The starting design was an antibody Fv with no well-defined position on its target, a bacterial protein annotated as a probable Fe(2+)-trafficking protein. All structures and binding outcomes described here were computed, and none has been measured.

Target sequence: MARMVHCVKLGREAEGLEKPPLKGEVGKRIFENVSKDAWRMWLEHSKMLINEYRLDLISEAGQRIWMTELDKYFFSGGTEAAQPPPDYVAPKDKQE

Starting design: VH: QVQLVQSGAEVKKTGSSVKVSCKASGYTSTDYYMHWVRQAPGQALEWMGHFDLDDGSIKYNDKFKGRVTLTVDRSMSTAYMELSSLRSEDTAMYYCKTESFFSTYWGQGTMVTVSS VL: DIVMTQSPDSLAVSLGERATINCKSSQSLLSSSNGLNFLTWYQQKPGQPPKLLIYWADFRASGVPDRFSGSGSGTDFTLTISSLQAEDVAVYYCQNSLTGRLTFGQGTKVEIK

The two are predicted to dock like this:
Amino acid sequence: MARMVHCVKLGREAEGLEKPPLKGEVGKRIFENVSKDAWRMWLEHSKMLINEYRLDLISEAGQRIWMTELDKYFFSGGTEAAQPPPDYVAPKDKQE
Amino acid sequence: QVQLVQSGAEVKKTGSSVKVSCKASGYTSTDYYMHWVRQAPGQALEWMGHFDLDDGSIKYNDKFKGRVTLTVDRSMSTAYMELSSLRSEDTAMYYCKTESFFSTYWGQGTMVTVSS
Amino acid sequence: DIVMTQSPDSLAVSLGERATINCKSSQSLLSSSNGLNFLTWYQQKPGQPPKLLIYWADFRASGVPDRFSGSGSGTDFTLTISSLQAEDVAVYYCQNSLTGRLTFGQGTKVEIK
């Protein structure tokens, strides 16, 4: 029997992830509150964010945006449009 | 902004040792691996081992049979790879690289040339 | 260790044509915890360190042209260059990072036909 969670994104009981998908408190929150299907939806949504805003997930700034948008997607009701922070610089403008 | 800066090129004789340094800057956490990867001229990339910056554990590629020693000086933010009992086939470009859930960065490489 | 096998070993493609590189892993790279494939693609030109192209199998790194794309899951992965440019002449490597022990494909050399 698959592990079930009350998925905050779907608003119902659904099959949960087998393990926390990320380290730390955010990973625990997702594990406890986000279904496998909703997590896959986030991964696809995040590809759109990366492409539209040219996010560099390799940079710390890009990671903060990705994590911030993840939190909004699942835990803020998901109605806020995704935006990079005002001081984010696209990777091709960033010095290595 | 993460940077990995390696020590300069080395010319060594067979039977000696080399110690390559890799200074890491721009990290705000220790939740990453420091890997060492080498590439002999015209050859594929070869993993040598890693140091886990989070828990301090170390893993080696058994191919090197204890000739590799990985250390980290946390106060200097510098990782070290020492390869002992050098052979001519150890002539290669040696890279440090970091690996975390989100990111990978490579050092510029350190050429080590081993001659008799 | 997870063995990574690339094919072909070398590839000659006319300018503007599609280049396709395959990578097979001896074990699945799909993480059961987060649903990501821990497969990375690199481009390497002579005298340079590898340059990141694709991570998590199909996420394009920032600054990488749209003509590069990754696909596949589990044990079978593909790097596609939709319209080969002169600057794309290089050796391409796949890398497993599912475990703390990295393993690399043997490389695929891409040349202009």

Residues are numbered sequentially along each chain, and the antibody's are marked VH or VL. Each variant was made from, and compared with, the reference: the best design up to that point.

VL N34Y, in CDR-L1, was predicted to impair binding. The Fv lacked a reliable pose with either the small amide or the aromatic ring here, so no particular contact could explain the loss. The starting design remained the reference.

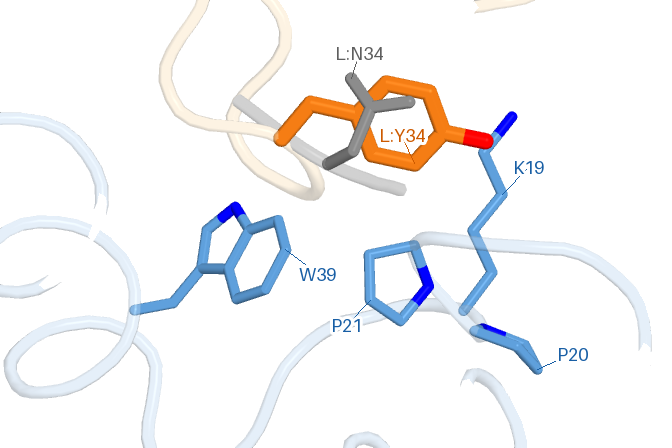
VL N34Y near target K19, P20, P21 and W39, with the old side chain in gray, the new one in orange and the target's residues in blue. Only one of the repeated predictions is pictured each time, with dashes for its possible hydrogen bonds; some don't hold up in repeat predictions, and the text doesn't count them.

Combining VH T104A in CDR-H3 with VL D58I in CDR-L2 gave a predicted loss. Both mutations replaced a polar side chain with a nonpolar one, but the placement stayed uncertain and their effects could not be separated. Neither was kept.

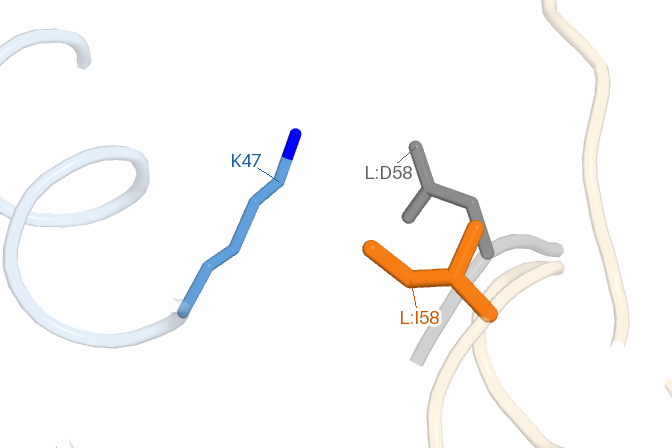
VL D58I shown with target K47.

VL S33D and VL N34D, made together in CDR-L1, produced a large predicted gain. The Fv now settled into a defined pose. VL D33 formed a salt bridge with target K36, packed against target L17 and E18, and hydrogen-bonded to the backbone of target E18 and K19, despite the nearby negative charge of E18. VL D34 hydrogen-bonded to target W39 and lay against target L43.

Aspartate's short carboxylate can accept hydrogen bonds from backbone amides and from a tryptophan ring NH, which probably suited this patch. This comparison could not divide the credit between the mutations, and the pair became part of the reference.

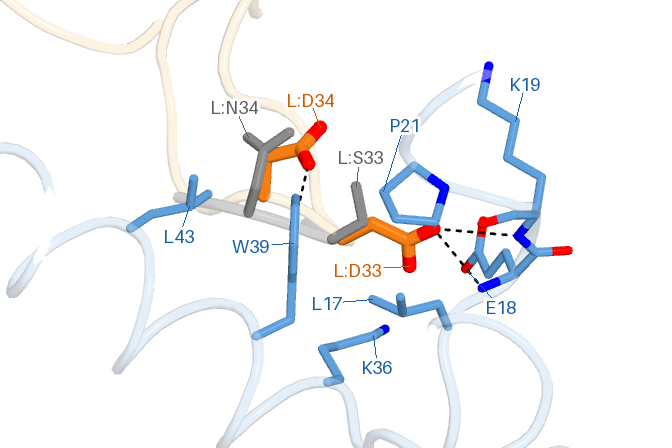
VL S33D and N34D with target L17, E18, K19, P21, K36, W39 and L43, the earlier binder overlaid on the variant's pose.

With VH D54E, in CDR-H2, predicted binding was essentially unchanged. The aspartate had rested against target K23. The longer glutamate kept that contact, added a salt bridge to the same lysine and hydrogen-bonded to the backbone of target G24. Such bonds may do little more than repay the cost of shedding water and ordering a flexible side chain. VH D54 stayed.

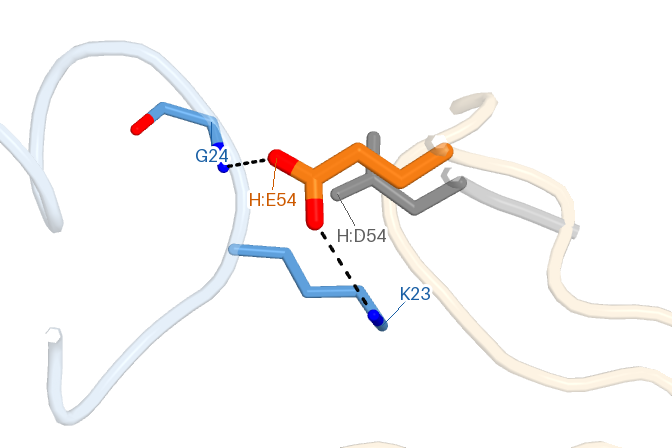
VH D54E beside target K23 and G24.

VH T104N was expected to reduce affinity. The threonine had made no consistent contact with the target, and the asparagine only grazed target I58, so the contacts did not explain the result. The branched threonine may have helped shape CDR-H3, and it was retained.

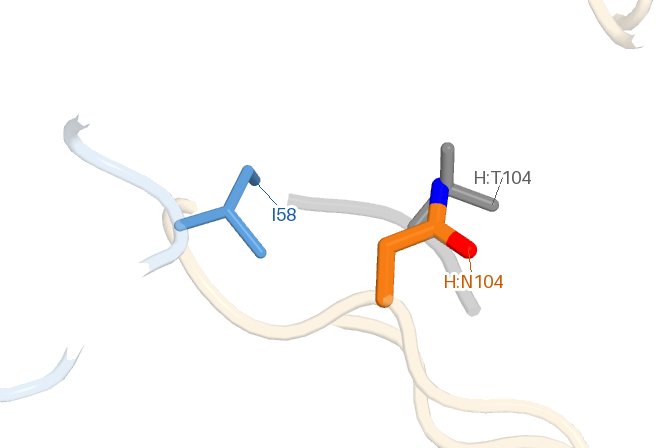
VH T104N shown with target I58.

The CDR-H3 mutation VH F101L was predicted to be damaging. Phenylalanine had packed against target L22, L43 and W66, a hydrophobic cluster drawn from loop and helical segments. Leucine reached only L22. It was apparently too small to span the cluster as the ring had, and the reference kept VH F101.

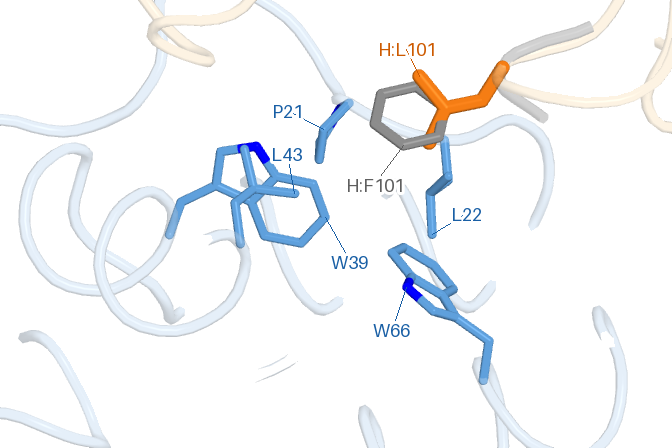
VH F101L among target P21, L22, W39, L43 and W66.

The same substitution one position along, VH F102L, was predicted to improve binding. Phenylalanine had contacted target L57, Q63, W66 and M67. Leucine kept the others but gave up M67, and VL W56 also lost its packing against target L57.

A shrinking set of contacts does not account for a gain, though the smaller side chain may have fitted with less strain. Neighboring phenylalanines can evidently have different jobs. VH L102 was carried forward.

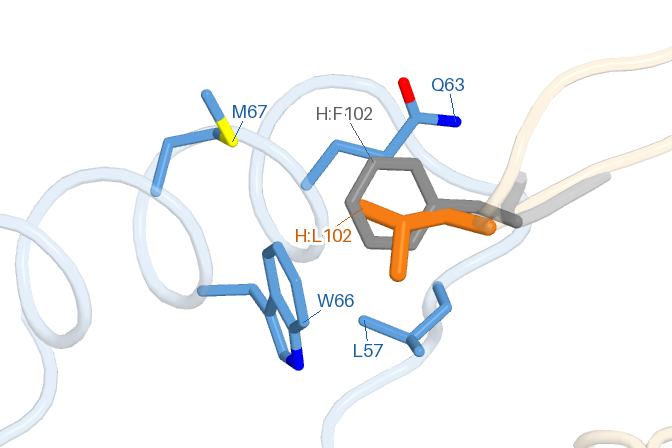
VH F102L with target L57, Q63, W66 and M67.

VL L36I, in CDR-L1, was predicted to be tolerated, with no clear gain. Both isomers packed against target L43, suggesting that this contact was insensitive to where the side chain branched. The hydrogen bond from VL S32 to target E18 disappeared at no evident cost. The reference was unchanged.

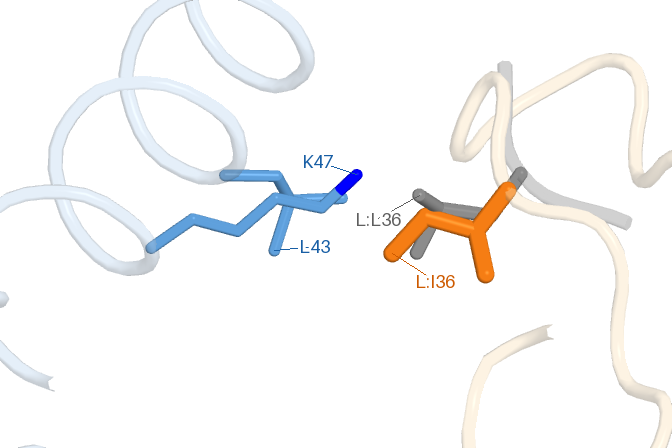
VL L36I near target L43 and K47.

For VL D34G, the prediction was a large loss. The aspartate's hydrogen bond to target W39 and its packing on target L43 vanished, leaving a glycine that just brushed target R40. The neighbors rearranged: VL D33 took up contact with W39, and the backbone of VL G35 bonded to target K47. Meanwhile, VL S32 lost its bonds to target E18 and R40, and VH F101 came away from target L43.

The new contacts did not compensate. VL D34, which was kept, probably helped hold the loop in a shape that supported both chains' contacts, whereas glycine allowed it to shift.

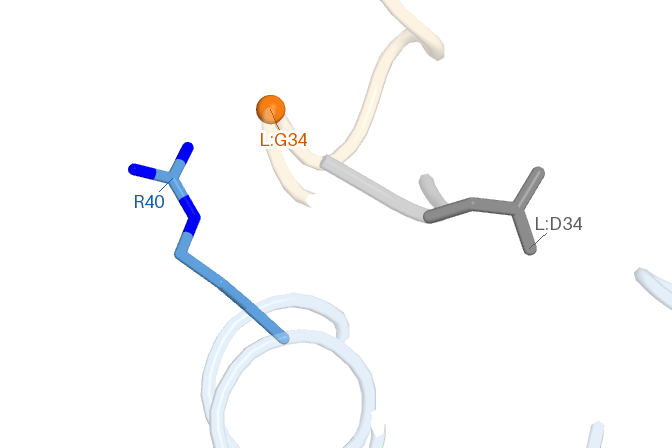
VL D34G with target R40, the earlier binder overlaid on the variant's pose.

The reversion VL D33S was predicted to bind far more weakly. In the reference, the aspartate had paired with target K36 and bonded to the backbone of target E18 and K19, while its own backbone bonded to target R40. With serine, the Fv no longer had a dependable pose, even though VL D34 was still present. A short, neutral hydroxyl presumably could not replace the carboxylate's network. Both CDR-L1 aspartates had now been shown to matter in the models, and both stayed.

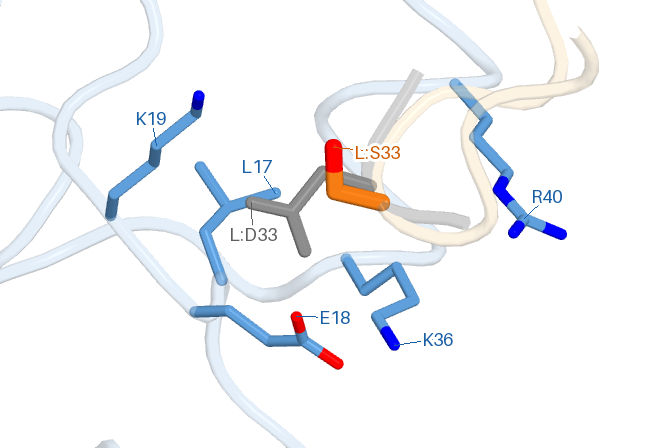
VL D33S with target L17, E18, K19, K36 and R40, the variant overlaid on the reference's pose.

Pairing VH D54S with VL D33Y was expected to reduce affinity sharply. VH D54 had lain against target K23, and VL D33 had linked target K36 to the loop around target E18. After the mutations, the Fv could not be placed with any certainty. Losing VL D33 was a plausible cause, given the preceding variant, but neither mutation was tested alone. Both were discarded.

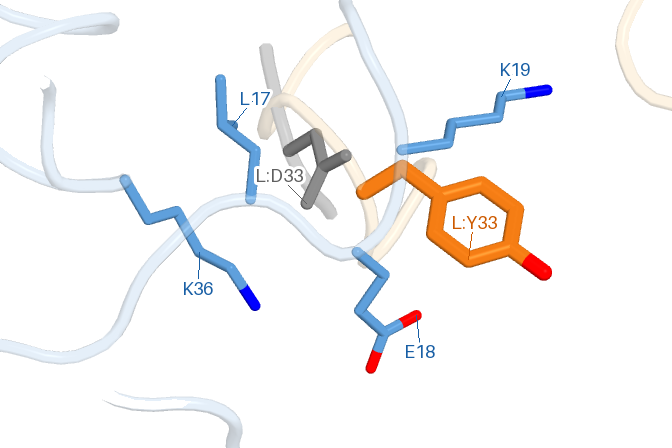
VL D33Y with target L17, E18, K19 and K36.

VH D31G in CDR-H1, together with VH S103E in CDR-H3, was predicted to impair binding. The glycine lost the aspartate's packing against target K23. At VH 103, serine's hydrogen bond to target Q63 gave way to a glancing contact, perhaps because glutamate was too long to bond in the same place. Either change could have contributed, and the reference took neither.

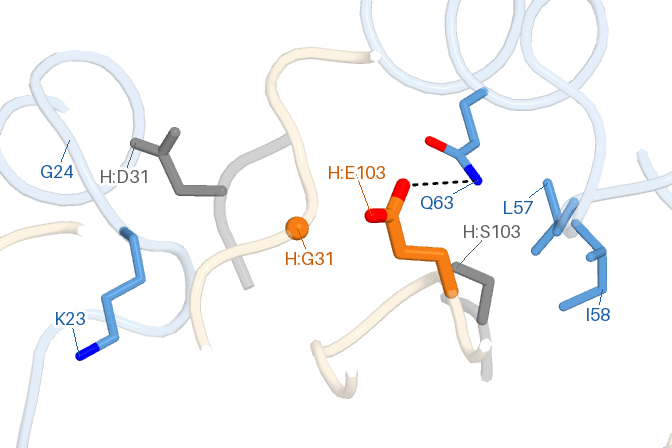
VH S103E and D31G with target K23, G24, L57, I58 and Q63.

A large predicted loss followed VH D52R, in CDR-H2. The aspartate had formed a salt bridge with target K23, and arginine instead placed a positive charge beside that lysine. VH Y33 also lost its packing against K23. Repulsion and extra bulk together probably disturbed the group of residues cradling the lysine, so VH D52 was retained.

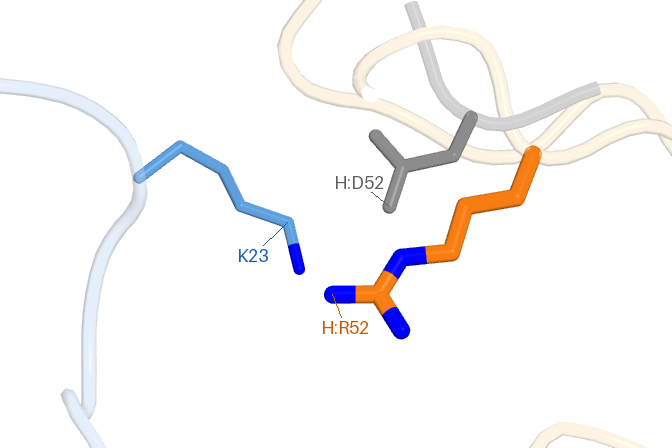
VH D52R beside target K23.

VL S32W, in CDR-L1, was predicted to be severely damaging. The serine had hydrogen-bonded to target E18 and, through its backbone, to target R40. With tryptophan, no reliable pose remained. Since VL L36I had shed the E18 bond harmlessly, the likelier problem was a large ring crowding the loop that carried VL D33 and D34. The serine stayed.

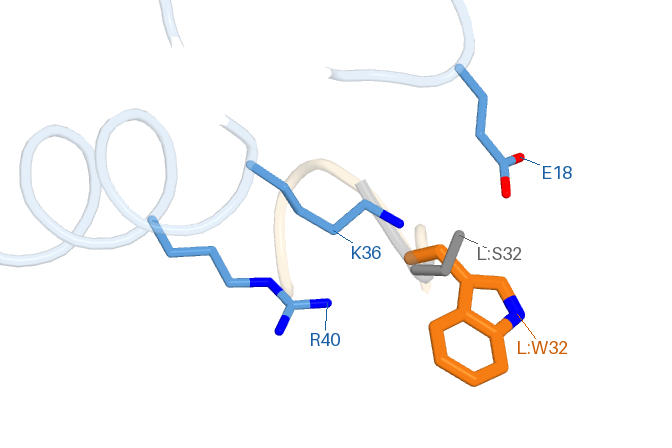
VL S32W with target E18, K36 and R40.

VH D31W left predicted affinity about where it was. Tryptophan made only marginal contact with target K23, where aspartate had packed, and VH Y33 lost its hold on that lysine. In exchange, VH Y27 packed on target Q63, VH T30 hydrogen-bonded to it, and VH Y32 bonded to the backbone of target P21. These gains and losses seemed to cancel, and the mutation was not adopted.

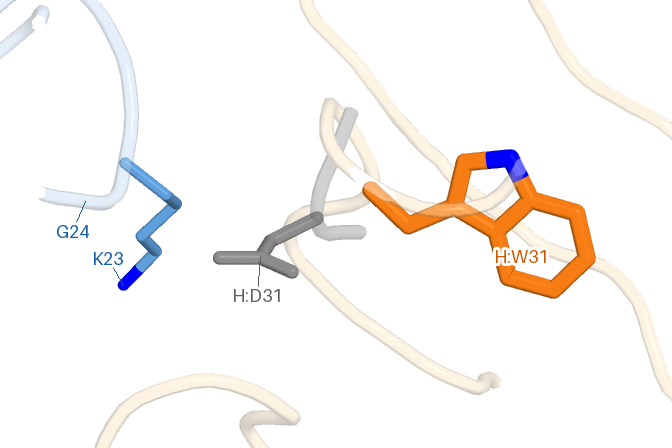
VH D31W near target K23 and G24.

VL F59M, in CDR-L2, was expected to enhance affinity. Methionine packed against target K47 and I50, just as phenylalanine had, while the bond from VL S32 to target E18 dropped out. The contacts alone did not explain the gain. A flexible, unbranched side chain may have conformed to the helix surface better than a rigid ring. This variant became the reference.

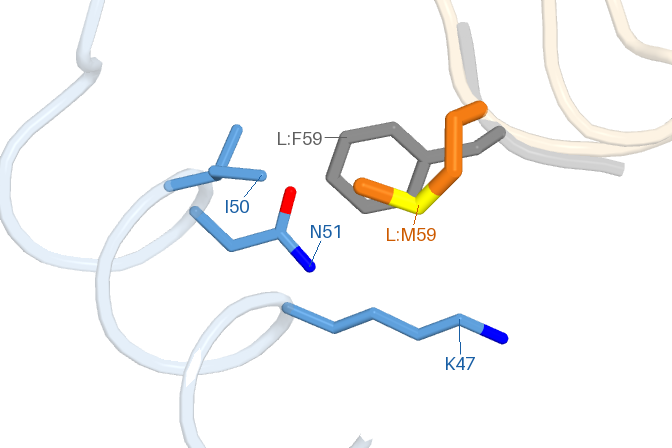
VL F59M with target K47, I50 and N51.

VH D31N made no appreciable difference to predicted binding. Asparagine packed against target K23 as aspartate had, so a negative charge appeared unnecessary here. Alongside the tryptophan result, this suggested that VH S103E was the likelier source of the loss when paired with VH D31G, although glycine was never tested alone. The reference kept VH D31.

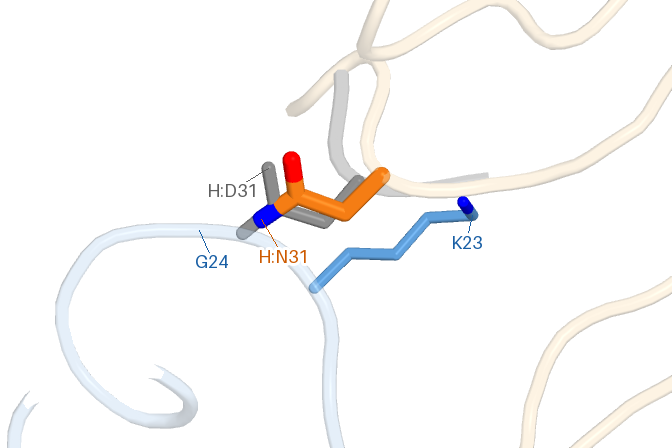
VH D31N near target K23 and G24.

The best design overall carried VL S33D, VL N34D, VL F59M and VH F102L. It had a well-defined modelled interface and was predicted to bind far more tightly than the starting design.

Final design: VH: QVQLVQSGAEVKKTGSSVKVSCKASGYTSTDYYMHWVRQAPGQALEWMGHFDLDDGSIKYNDKFKGRVTLTVDRSMSTAYMELSSLRSEDTAMYYCKTESFLSTYWGQGTMVTVSS VL: DIVMTQSPDSLAVSLGERATINCKSSQSLLSSDDGLNFLTWYQQKPGQPPKLLIYWADMRASGVPDRFSGSGSGTDFTLTISSLQAEDVAVYYCQNSLTGRLTFGQGTKVEIK

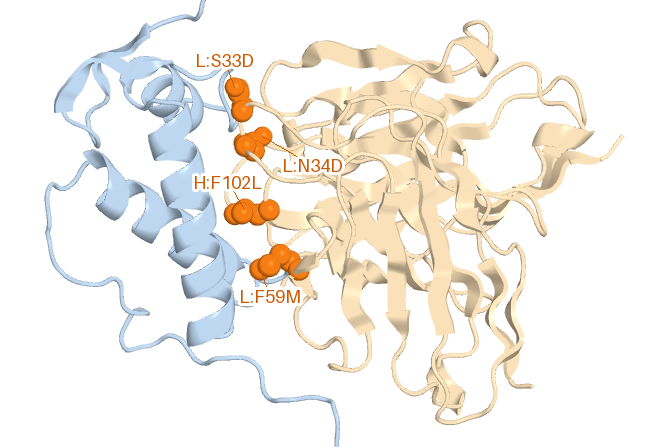
The whole final complex, with the target in pale blue, the binder in pale orange and the side chains that differ from the start as orange spheres.

The predictions favored, above all, a compact acidic CDR-L1. VL 33 called for an aspartate to meet target K36 and the backbone of target E18 and K19, and VL 34 for an aspartate against target W39 and L43. A small serine at VL 32 suited the approach to target R40. In CDR-H2, they favored an acid at VH 52 opposite target K23, with VH Y33 packed alongside.

On the hydrophobic surfaces, the preferred shape depended on the position: an aromatic ring at VH 101 across target L22, L43 and W66, a smaller leucine at VH 102 against target Q63 and W66, and methionine at VL 59 along target K47 and I50. The final model also had VH S103 and Y105 bonded to target Q63, VH Y105 against target I58, VL Y55 on target L57, VL W56 on target K47 and VL S62 on target D56. Of these, only VH 103 was varied, and never alone. There was some latitude at VH 31, for either acid at VH 54, and for leucine or isoleucine at VL 36.

The predictions argued against removing either CDR-L1 aspartate, adding bulk at VL 32, placing a positive charge at VH 52, shrinking VH F101 or exchanging VH T104 for asparagine. They also gave little reason to chase extra contacts for their own sake, since added bonds sometimes brought no predicted gain and both single mutations that were kept came with no new target partner.